The target is a bacterial DUF2383 domain-containing protein.

Target sequence: MARKSLIDRWIEKLEGSGKVDSEKLAQFVDQLKENYRDEAILIKHMEAEAHHLPYNHLTRDALNLAEAKKQHLRQLERLIVELGGTIDTREFESYNAEPSGQFTEILQRENELGERLIDQTIWLEGTGLAEYADVLLKLKNDHSDHREKIERLIMKINAAL

Starting minibinder sequence: PSESERIAESQRTGLEAVARAIRIVERGFRQGKTPAQIAALIRRDAAKAPEALSWLPARRLFEEMIRDLRELDRLERAARAAS

Co-folded model of the target and the binder:
Amino acid sequence: MARKSLIDRWIEKLEGSGKVDSEKLAQFVDQLKENYRDEAILIKHMEAEAHHLPYNHLTRDALNLAEAKKQHLRQLERLIVELGGTIDTREFESYNAEPSGQFTEILQRENELGERLIDQTIWLEGTGLAEYADVLLKLKNDHSDHREKIERLIMKINAAL
Amino acid sequence: PSESERIAESQRTGLEAVARAIRIVERGFRQGKTPAQIAALIRRDAAKAPEALSWLPARRLFEEMIRDLRELDRLERAARAAS
Repeated sequence: MARKSLIDRWIEKLEGSGKVDSEKLAQFVDQLKENYRDEAILIKHMEAEAHHLPYNHLTRDALNLAEAKKQHLRQLERLIVELGGTIDTREFESYNAEPSGQFTEILQRENELGERLIDQTIWLEGTGLAEYADVLLKLKNDHSDHREKIERLIMKINAAL
Repeated sequence: PSESERIAESQRTGLEAVARAIRIVERGFRQGKTPAQIAALIRRDAAKAPEALSWLPARRLFEEMIRDLRELDRLERAARAAS
């Protein structure tokens, strides 16, 4: 009884996965690629700005945050590939960020990424891909934490000038 | 091929790998194998073409099947010990 019940449940889930619209899944993969690109560019800007901060501990804080964000890149790349997509990371590696001397542009980019994650979560709700919303929610929560760290860093920079 | 076509191919091959695993489970039960023995069989079979389970939804279902078989094995062993 339990054996047949498990097999029937697995077959039901297999059939459900076969009904997922591959075009909607490709649209989700495109959204993940946009997230990857924007975060990769943000990391490059953070690294460039970090080396122009007035104190070594501020540089260290900025570089530590950039390193934490690189974990998001690995997570996004893995998910894209596991959904059958591809991502060309060479485009990101060739990006040259010019330091502006201001972290406010980095804060704006962080805010824009967070707003996009909210929009993407709403889109997933409407498409039958809700099971992936947990991945985006985790990223959104991390971005909220990162935004606060960037705000604190800006205040410390301003206090040192 | 387009990315949508690559995703559809990954979906198709992943679903086929899971369907084959289910057939192995059905055959294993008919042959009197324990759920733990069957979990090992489907893992060994999947290892022959591991890229088929790189597609996440198929891999999640396959891993659920492994967990379910291991739990079923524990329950069946407990039931035999209690009888």

Structures and outcomes alike are computed rather than measured, each effect coming from a comparison of predicted interfaces.

## Candidate 1: positions 4, 29, 56 and 72

With Ser4His, Phe29Leu, Leu56Tyr and Leu72Ile on the binder, predicted affinity roughly matches that of the starting design, which remains the current lead. His4, in helix 1, settles against target Ala26, while Tyr56, in helix 4, keeps the backbone hydrogen bond to target Glu82 and reaches target Tyr132. In exchange, position 29 loses target Ile7 and position 72 loses target Arg3. The gains and losses may simply cancel.

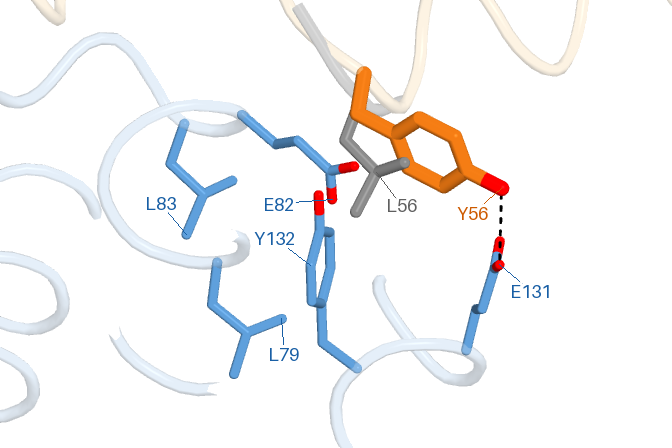
Leu56Tyr near target Glu82 and Tyr132, with the old side chain in gray, the new one in orange and target residues in blue. In every panel, a dashed line is a polar contact in that particular model; the text goes by what most predictions agree on, which may be fewer bonds.

## Candidate 2: positions 25 and 64

Val25Thr with Glu64Lys seems not to matter for predicted binding, and the lead is unchanged. Threonine, similar in shape to valine, still rests against target Ile7 and Trp10. Lys64 stays against target Lys13, but the charge reversal removes the salt bridges to that residue and to target Arg9. Binder Asp68 also loses its bridge to Arg9, suggesting that these ion pairs contribute little.

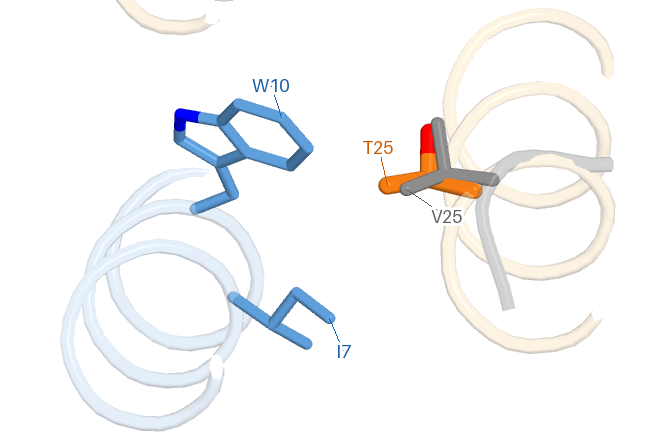
Val25Thr beside target Ile7 and Trp10.

## Candidate 3: positions 55 and 65

For Trp55Phe with Met65Ile, the predicted result is a gain in binding, and this candidate becomes the current lead. At loop position 55, tryptophan meets only target Leu83, whereas phenylalanine also reaches target Leu25. Ile65 lies against target Trp10 as methionine does. The smaller ring may fit the leucines better, and isoleucine has less flexibility to lose on binding, but their contributions cannot be separated.

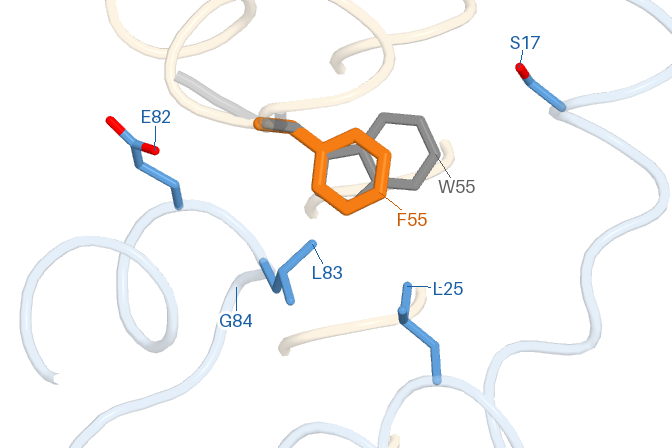
Trp55Phe with target Leu25 and Leu83.

## Candidate 4: positions 29, 55, 65 and 76

With Phe29Gln, Phe55Arg, Ile65Phe and Glu76Trp, predicted affinity falls far below that of the current lead. Arg55 leaves the target leucines for Glu82, Gly84 and a hydrogen bond to the Val81 backbone. Gln29 loses target Arg3 and only grazes target Ile7, and Trp76 forfeits the salt bridge to Arg3. Phe65 stays on target Trp10. Lost nonpolar contact at both ends of the interface is a plausible cause.

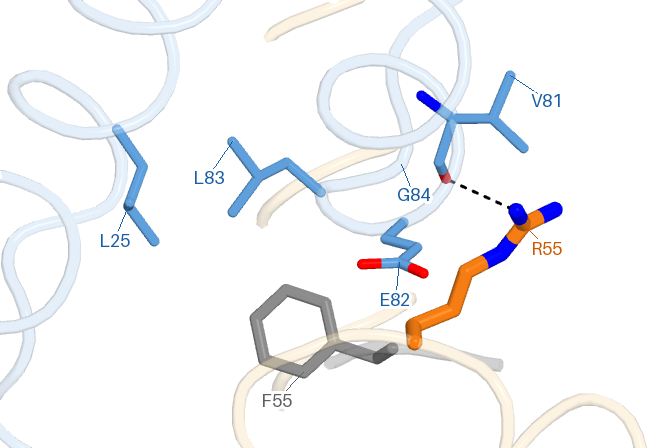
Phe55Arg among target Leu25, Val81, Glu82 and Leu83.

## Candidate 5: positions 7, 26, 55 and 69

Together, Ile7Phe, Glu26Asp, Phe55His and Leu69Arg seem to hurt predicted binding severely, so the lead stands. His55 has no lasting contact with the target, and Arg69 only brushes the target Trp10 that leucine covers. Asp26 still meets target Ile7. Binder Phe7 remains on target Leu25, Ala26 and Val29, but nearby binder Glu3 loses its hydrogen bonds to target Thr86. Both added bulk and polar groups at nonpolar sites may be responsible.

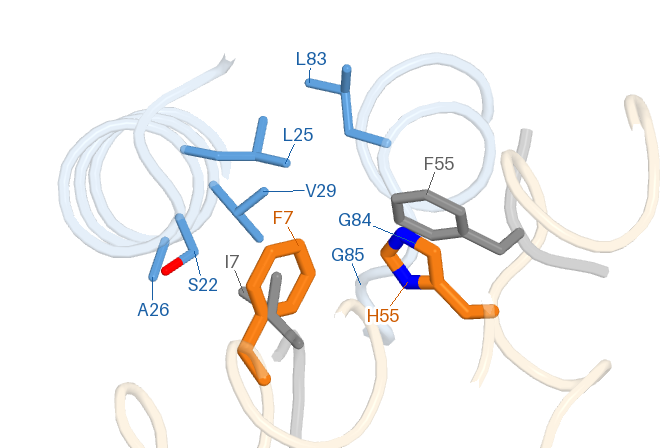
Ile7Phe and Phe55His with target Leu25, Ala26, Val29 and Leu83.

## Candidate 6: positions 8 and 19

For Ala8Ile with Ala19Val, modelled binding shows a loss relative to the current lead, and neither is kept. The larger helix 1 side chains turn glancing contacts with target Ser22 and Leu14, respectively, into real packing, while binder Pro57 loses target Tyr132. The contacts do not clearly explain the decline.

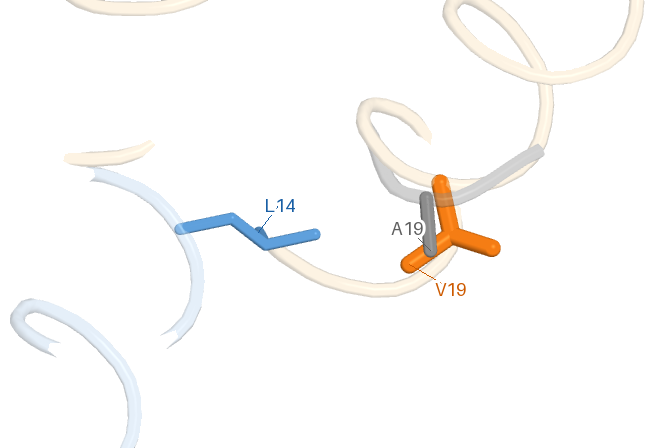
Ala19Val beside target Leu14.

## Candidate 7: positions 1 and 10

With Pro1Asn and Ser10Ala, predicted affinity rises, and both substitutions enter the current lead. Position 1 stays clear of the target, and position 10 only skims target Gly84 before and after. Binder Glu64 and Asp68 gain salt bridges to target Arg9, although candidate 2 suggests these are worth little. Alanine favors helices more than serine does and may steady helix 1, an explanation the contacts cannot confirm.

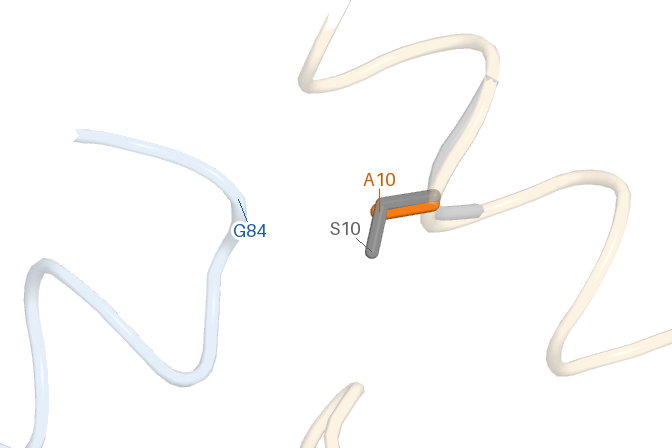
Ser10Ala near target Gly84.

## Candidate 8: positions 54 and 56

Ser54Glu with Leu56Phe appears to weaken predicted binding, and the pair is set aside. Phe56 retains the backbone hydrogen bond to target Glu82 and adds contact with target Leu79 and Tyr132. Position 54, in helix 3, remains at the fringe of Glu82 but now carries the same charge. Repulsion might outweigh the new packing, though neither substitution is tested alone.

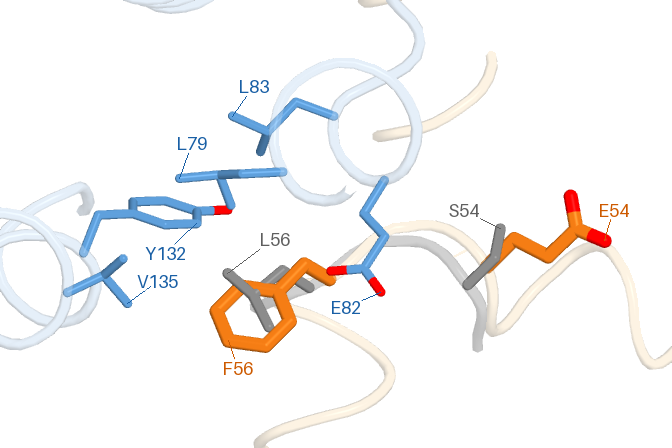
Leu56Phe and Ser54Glu with target Leu79, Glu82 and Tyr132.

## Candidate 9: positions 64 and 68

For Glu64Ala with Asp68Leu, the computed result is a large loss of binding, and the lead is retained. Ala64 no longer reaches target Arg9 or Lys13. Leu68 still touches target Trp10 but cannot accept a hydrogen bond from its indole, and it loses target Leu6 and Arg9. Binder Leu72 also disengages. Since candidate 2 tolerates losing the Glu64 salt bridges, position 68 is the likelier cause.

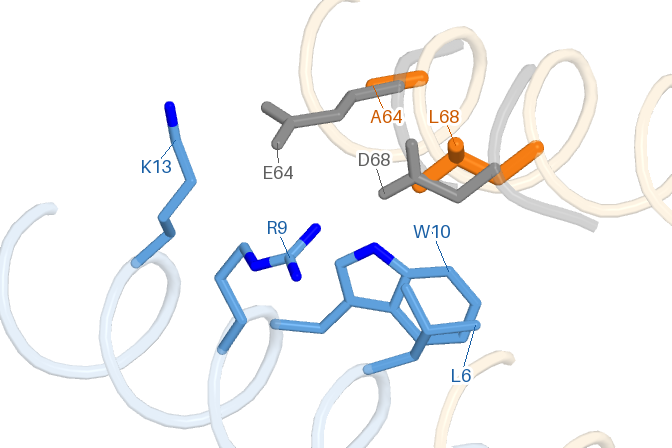
Asp68Leu and Glu64Ala facing target Leu6, Arg9, Trp10 and Lys13.

## Candidate 10: positions 7, 25, 35 and 65

With Ile7Trp, Val25Met, Pro35Glu and Ile65Val, predicted affinity decreases, and the lead stays. Trp7 forms a hydrogen bond to the backbone of target Leu83 but gives up target Val29 and Gly84. Met25 trades target Trp10 for Leu6, Glu35 makes no stable contact, and Val65 remains on Trp10. The compact, branched originals at 7 and 25 may match these surfaces better than longer side chains.

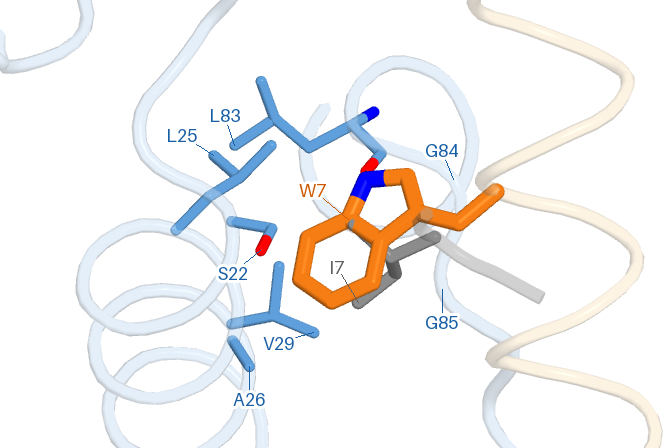
Ile7Trp with target Leu25, Ala26, Val29 and Leu83.

## Candidate 11: positions 7 and 59

Ile7Phe with Arg59Tyr seems to harm predicted binding greatly and is not carried forward. Tyr59 loses arginine's salt bridge to target Glu82 and finds no replacement. Phe7 keeps isoleucine's partners, yet binder Glu3 again parts from target Gly85 and Thr86, as in candidate 5. The recurrence suggests that this ring disturbs the contacts one helical turn away.

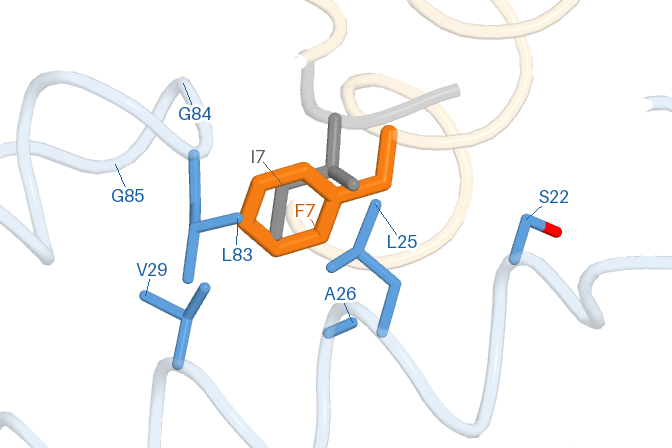
Ile7Phe with target Leu25, Ala26, Val29, Gly84 and Gly85.

## Candidate 12: positions 29, 55, 59 and 68

For Phe29Val, Phe55Arg, Arg59Ser and Asp68Ser, modelled binding is far weaker than in the current lead. Val29 loses target Ile7, Arg55 moves from target Leu83 to Glu82, and Ser59 lets go of Glu82. Ser68 still lies against target Leu6 and Trp10, but without aspartate's salt bridge or hydrogen bond. With so many sites weakened, no single cause can be assigned.

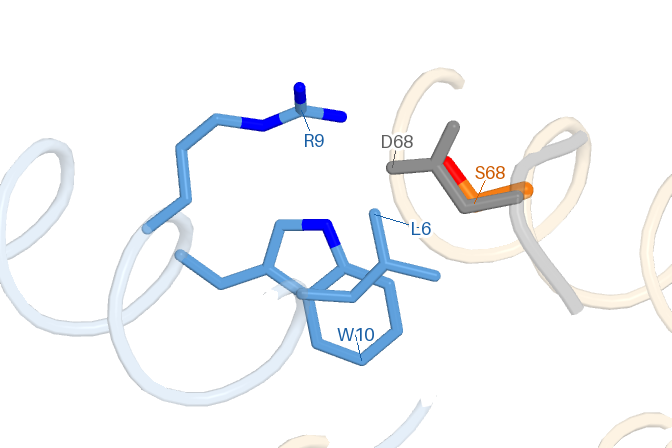
Asp68Ser beside target Leu6, Arg9 and Trp10.

## Candidate 13: positions 7, 19, 68 and 76

With Ile7Phe, Ala19Val, Asp68Tyr and Glu76Gln, predicted affinity drops far below the lead's. The binder cannot be placed reliably, so there are no new contacts to interpret. The substitutions remove the acids that pair with target Arg9 and Arg3 and add bulk along helix 1, changes that may compound one another.

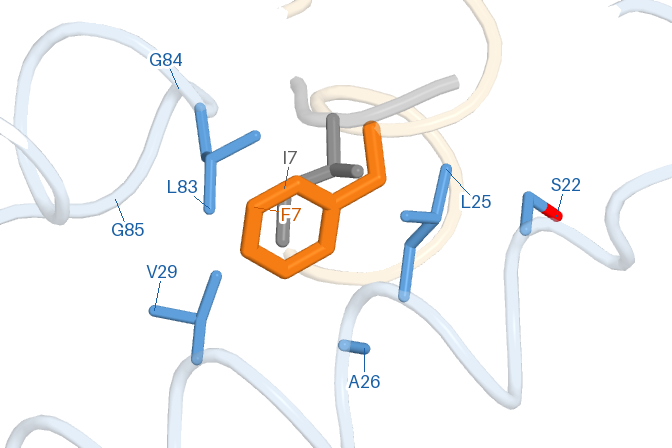
Ile7Phe shown with target Leu25, Ala26 and Val29.

## Candidate 14: positions 3 and 56

Glu3Ser with Leu56Ile appears very damaging to predicted binding, and the lead holds. Binder Glu3 pairs with target Lys33, rests on target Gly85 and hydrogen-bonds to target Thr86; the short, neutral serine keeps only a faint contact with Lys33. Ile56 gains target Tyr132 but loses the backbone hydrogen bond to target Glu82. Either loss of polar anchoring could account for the result.

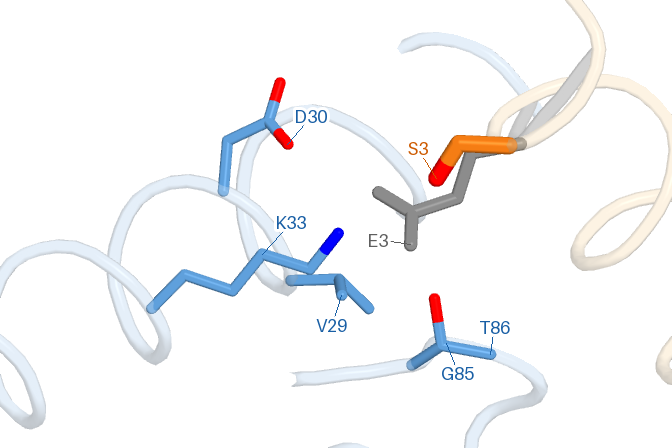
Glu3Ser with target Asp30, Lys33, Gly85 and Thr86.

## Candidate 15: positions 15 and 56

For Leu15Asn with Leu56Val, the prediction is a loss of binding relative to the current lead, which is kept. Val56 preserves leucine's interactions with target Glu82. Asn15 stays on target Leu14 but loses target Ser17, whose backbone also loses its hydrogen bond from binder Gln11. A polar amide on this nonpolar stretch is the more probable liability.

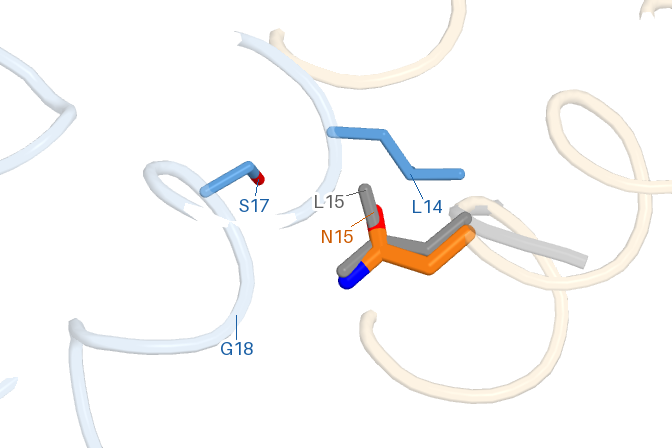
Leu15Asn near target Leu14, Ser17 and Gly18.

## Candidate 16: positions 59 and 65

With Arg59Asp and Ile65Gln, predicted affinity falls steeply, and the lead is unchanged. No dependable bound arrangement emerges, so only the earlier contacts offer guidance. Aspartate would face the like charge of target Glu82, and glutamine would put a polar group where isoleucine covers target Trp10.

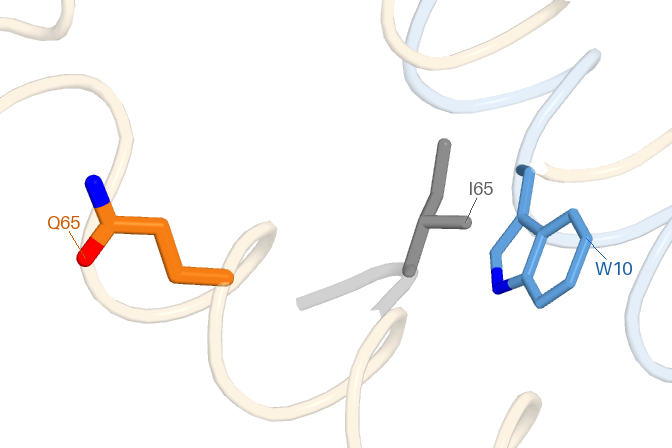
Ile65Gln beside target Trp10, with the variant superimposed on the earlier design's pose.

## Candidate 17: positions 11, 40, 43 and 57

Gln11Lys, Ala40Glu, Arg43Gln and Pro57Gly together seem to help predicted binding, and all pass into the current lead. Gln11 hydrogen-bonds to the backbone of target Ser17 and Val20; Lys11 uses Gly18 and Val20, at a helix end where free carbonyls suit a positive charge. Gly57 largely gives up target Leu83 and Tyr132, and binder Leu56 takes over both. Positions 40 and 43, in helix 2, stay off the target. The lysine or the repacking may explain the gain, but neither is isolated.

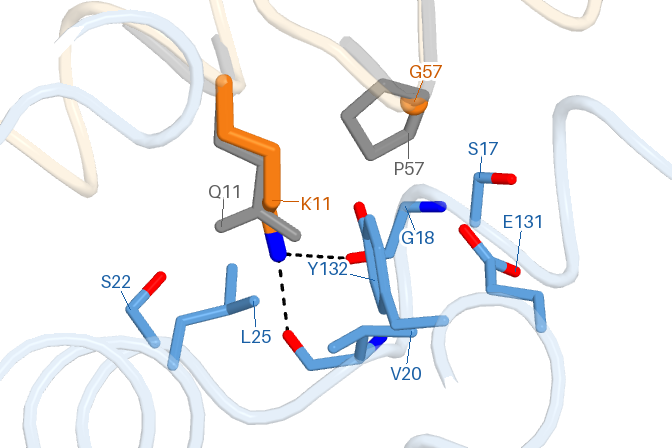
Gln11Lys and Pro57Gly with target Ser17, Gly18, Val20 and Tyr132.

## Candidate 18: positions 6 and 68

For Arg6Glu with Asp68Tyr, computed binding is weaker than in the current lead, and neither is adopted. Position 6 remains marginal, near target Gly84. Tyr68 keeps contact with target Leu6 and Trp10 but loses the Arg9 salt bridge and the indole hydrogen bond, while binder Val25 comes away from target Ile7 and Trp10. Binder Glu64 now hydrogen-bonds to Trp10, which may soften the loss.

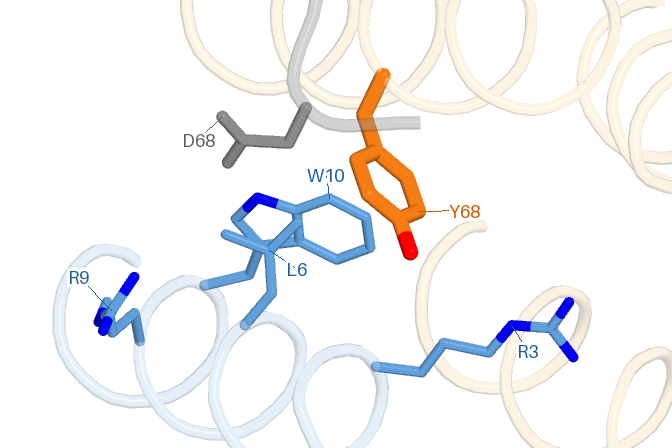
Asp68Tyr with target Arg3, Leu6, Arg9 and Trp10.

## The resulting design

Candidate 17 is the best overall and is predicted to bind far better than the start, with a confidently modelled interface. It carries Pro1Asn, Ser10Ala, Gln11Lys, Ala40Glu, Arg43Gln, Trp55Phe, Pro57Gly and Met65Ile.

Final sequence: NSESERIAEAKRTGLEAVARAIRIVERGFRQGKTPAQIAELIQRDAAKAPEALSFLGARRLFEEIIRDLRELDRLERAARAAS

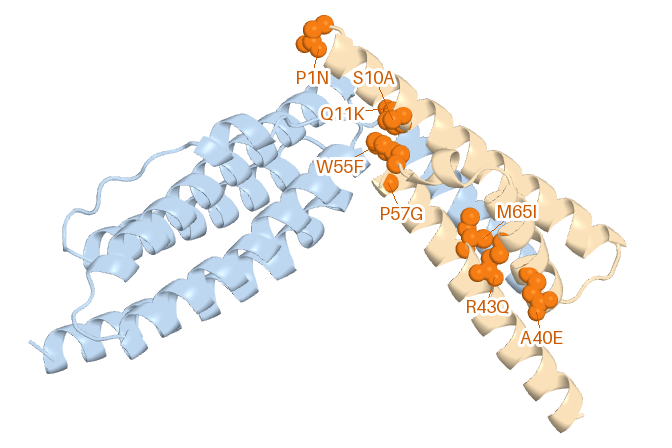
The whole final complex, with the target in pale blue, the binder in pale orange and side chains that differ from the start as orange spheres.

## What this target wants

The predictions favor a nonpolar face, built from binder helices 1 and 4, over target Ile7, Trp10 and Leu14. Binder Leu15, Val18, Ile22, Val25, Phe29, Leu61, Ile65 and Leu69 supply it. Beside it, they favor isoleucine at binder position 7, against target Leu25, Ala26 and Val29, and phenylalanine at 55, against target Leu83.

Polar anchors surround this face. The preferred ones are glutamate at 3 for target Lys33 and Thr86, a hydrogen-bond donor such as lysine at 11 for the target backbone near Val20, and aspartate at 68 for target Trp10. Target Glu82 is held by binder Arg59 and the backbone of binder Leu56. The salt bridges of binder Glu64 appear dispensable.

Because the substitutions come in groups, each positional preference is an inference. Within that limit, the predictions disfavor aromatic bulk at binder position 7, polar or charged side chains at 15, 55, 65 and 69, and replacement of Glu3, Arg59 or Asp68. They favor preserving these anchors and a close nonpolar fit over enlarging side chains for extra contact.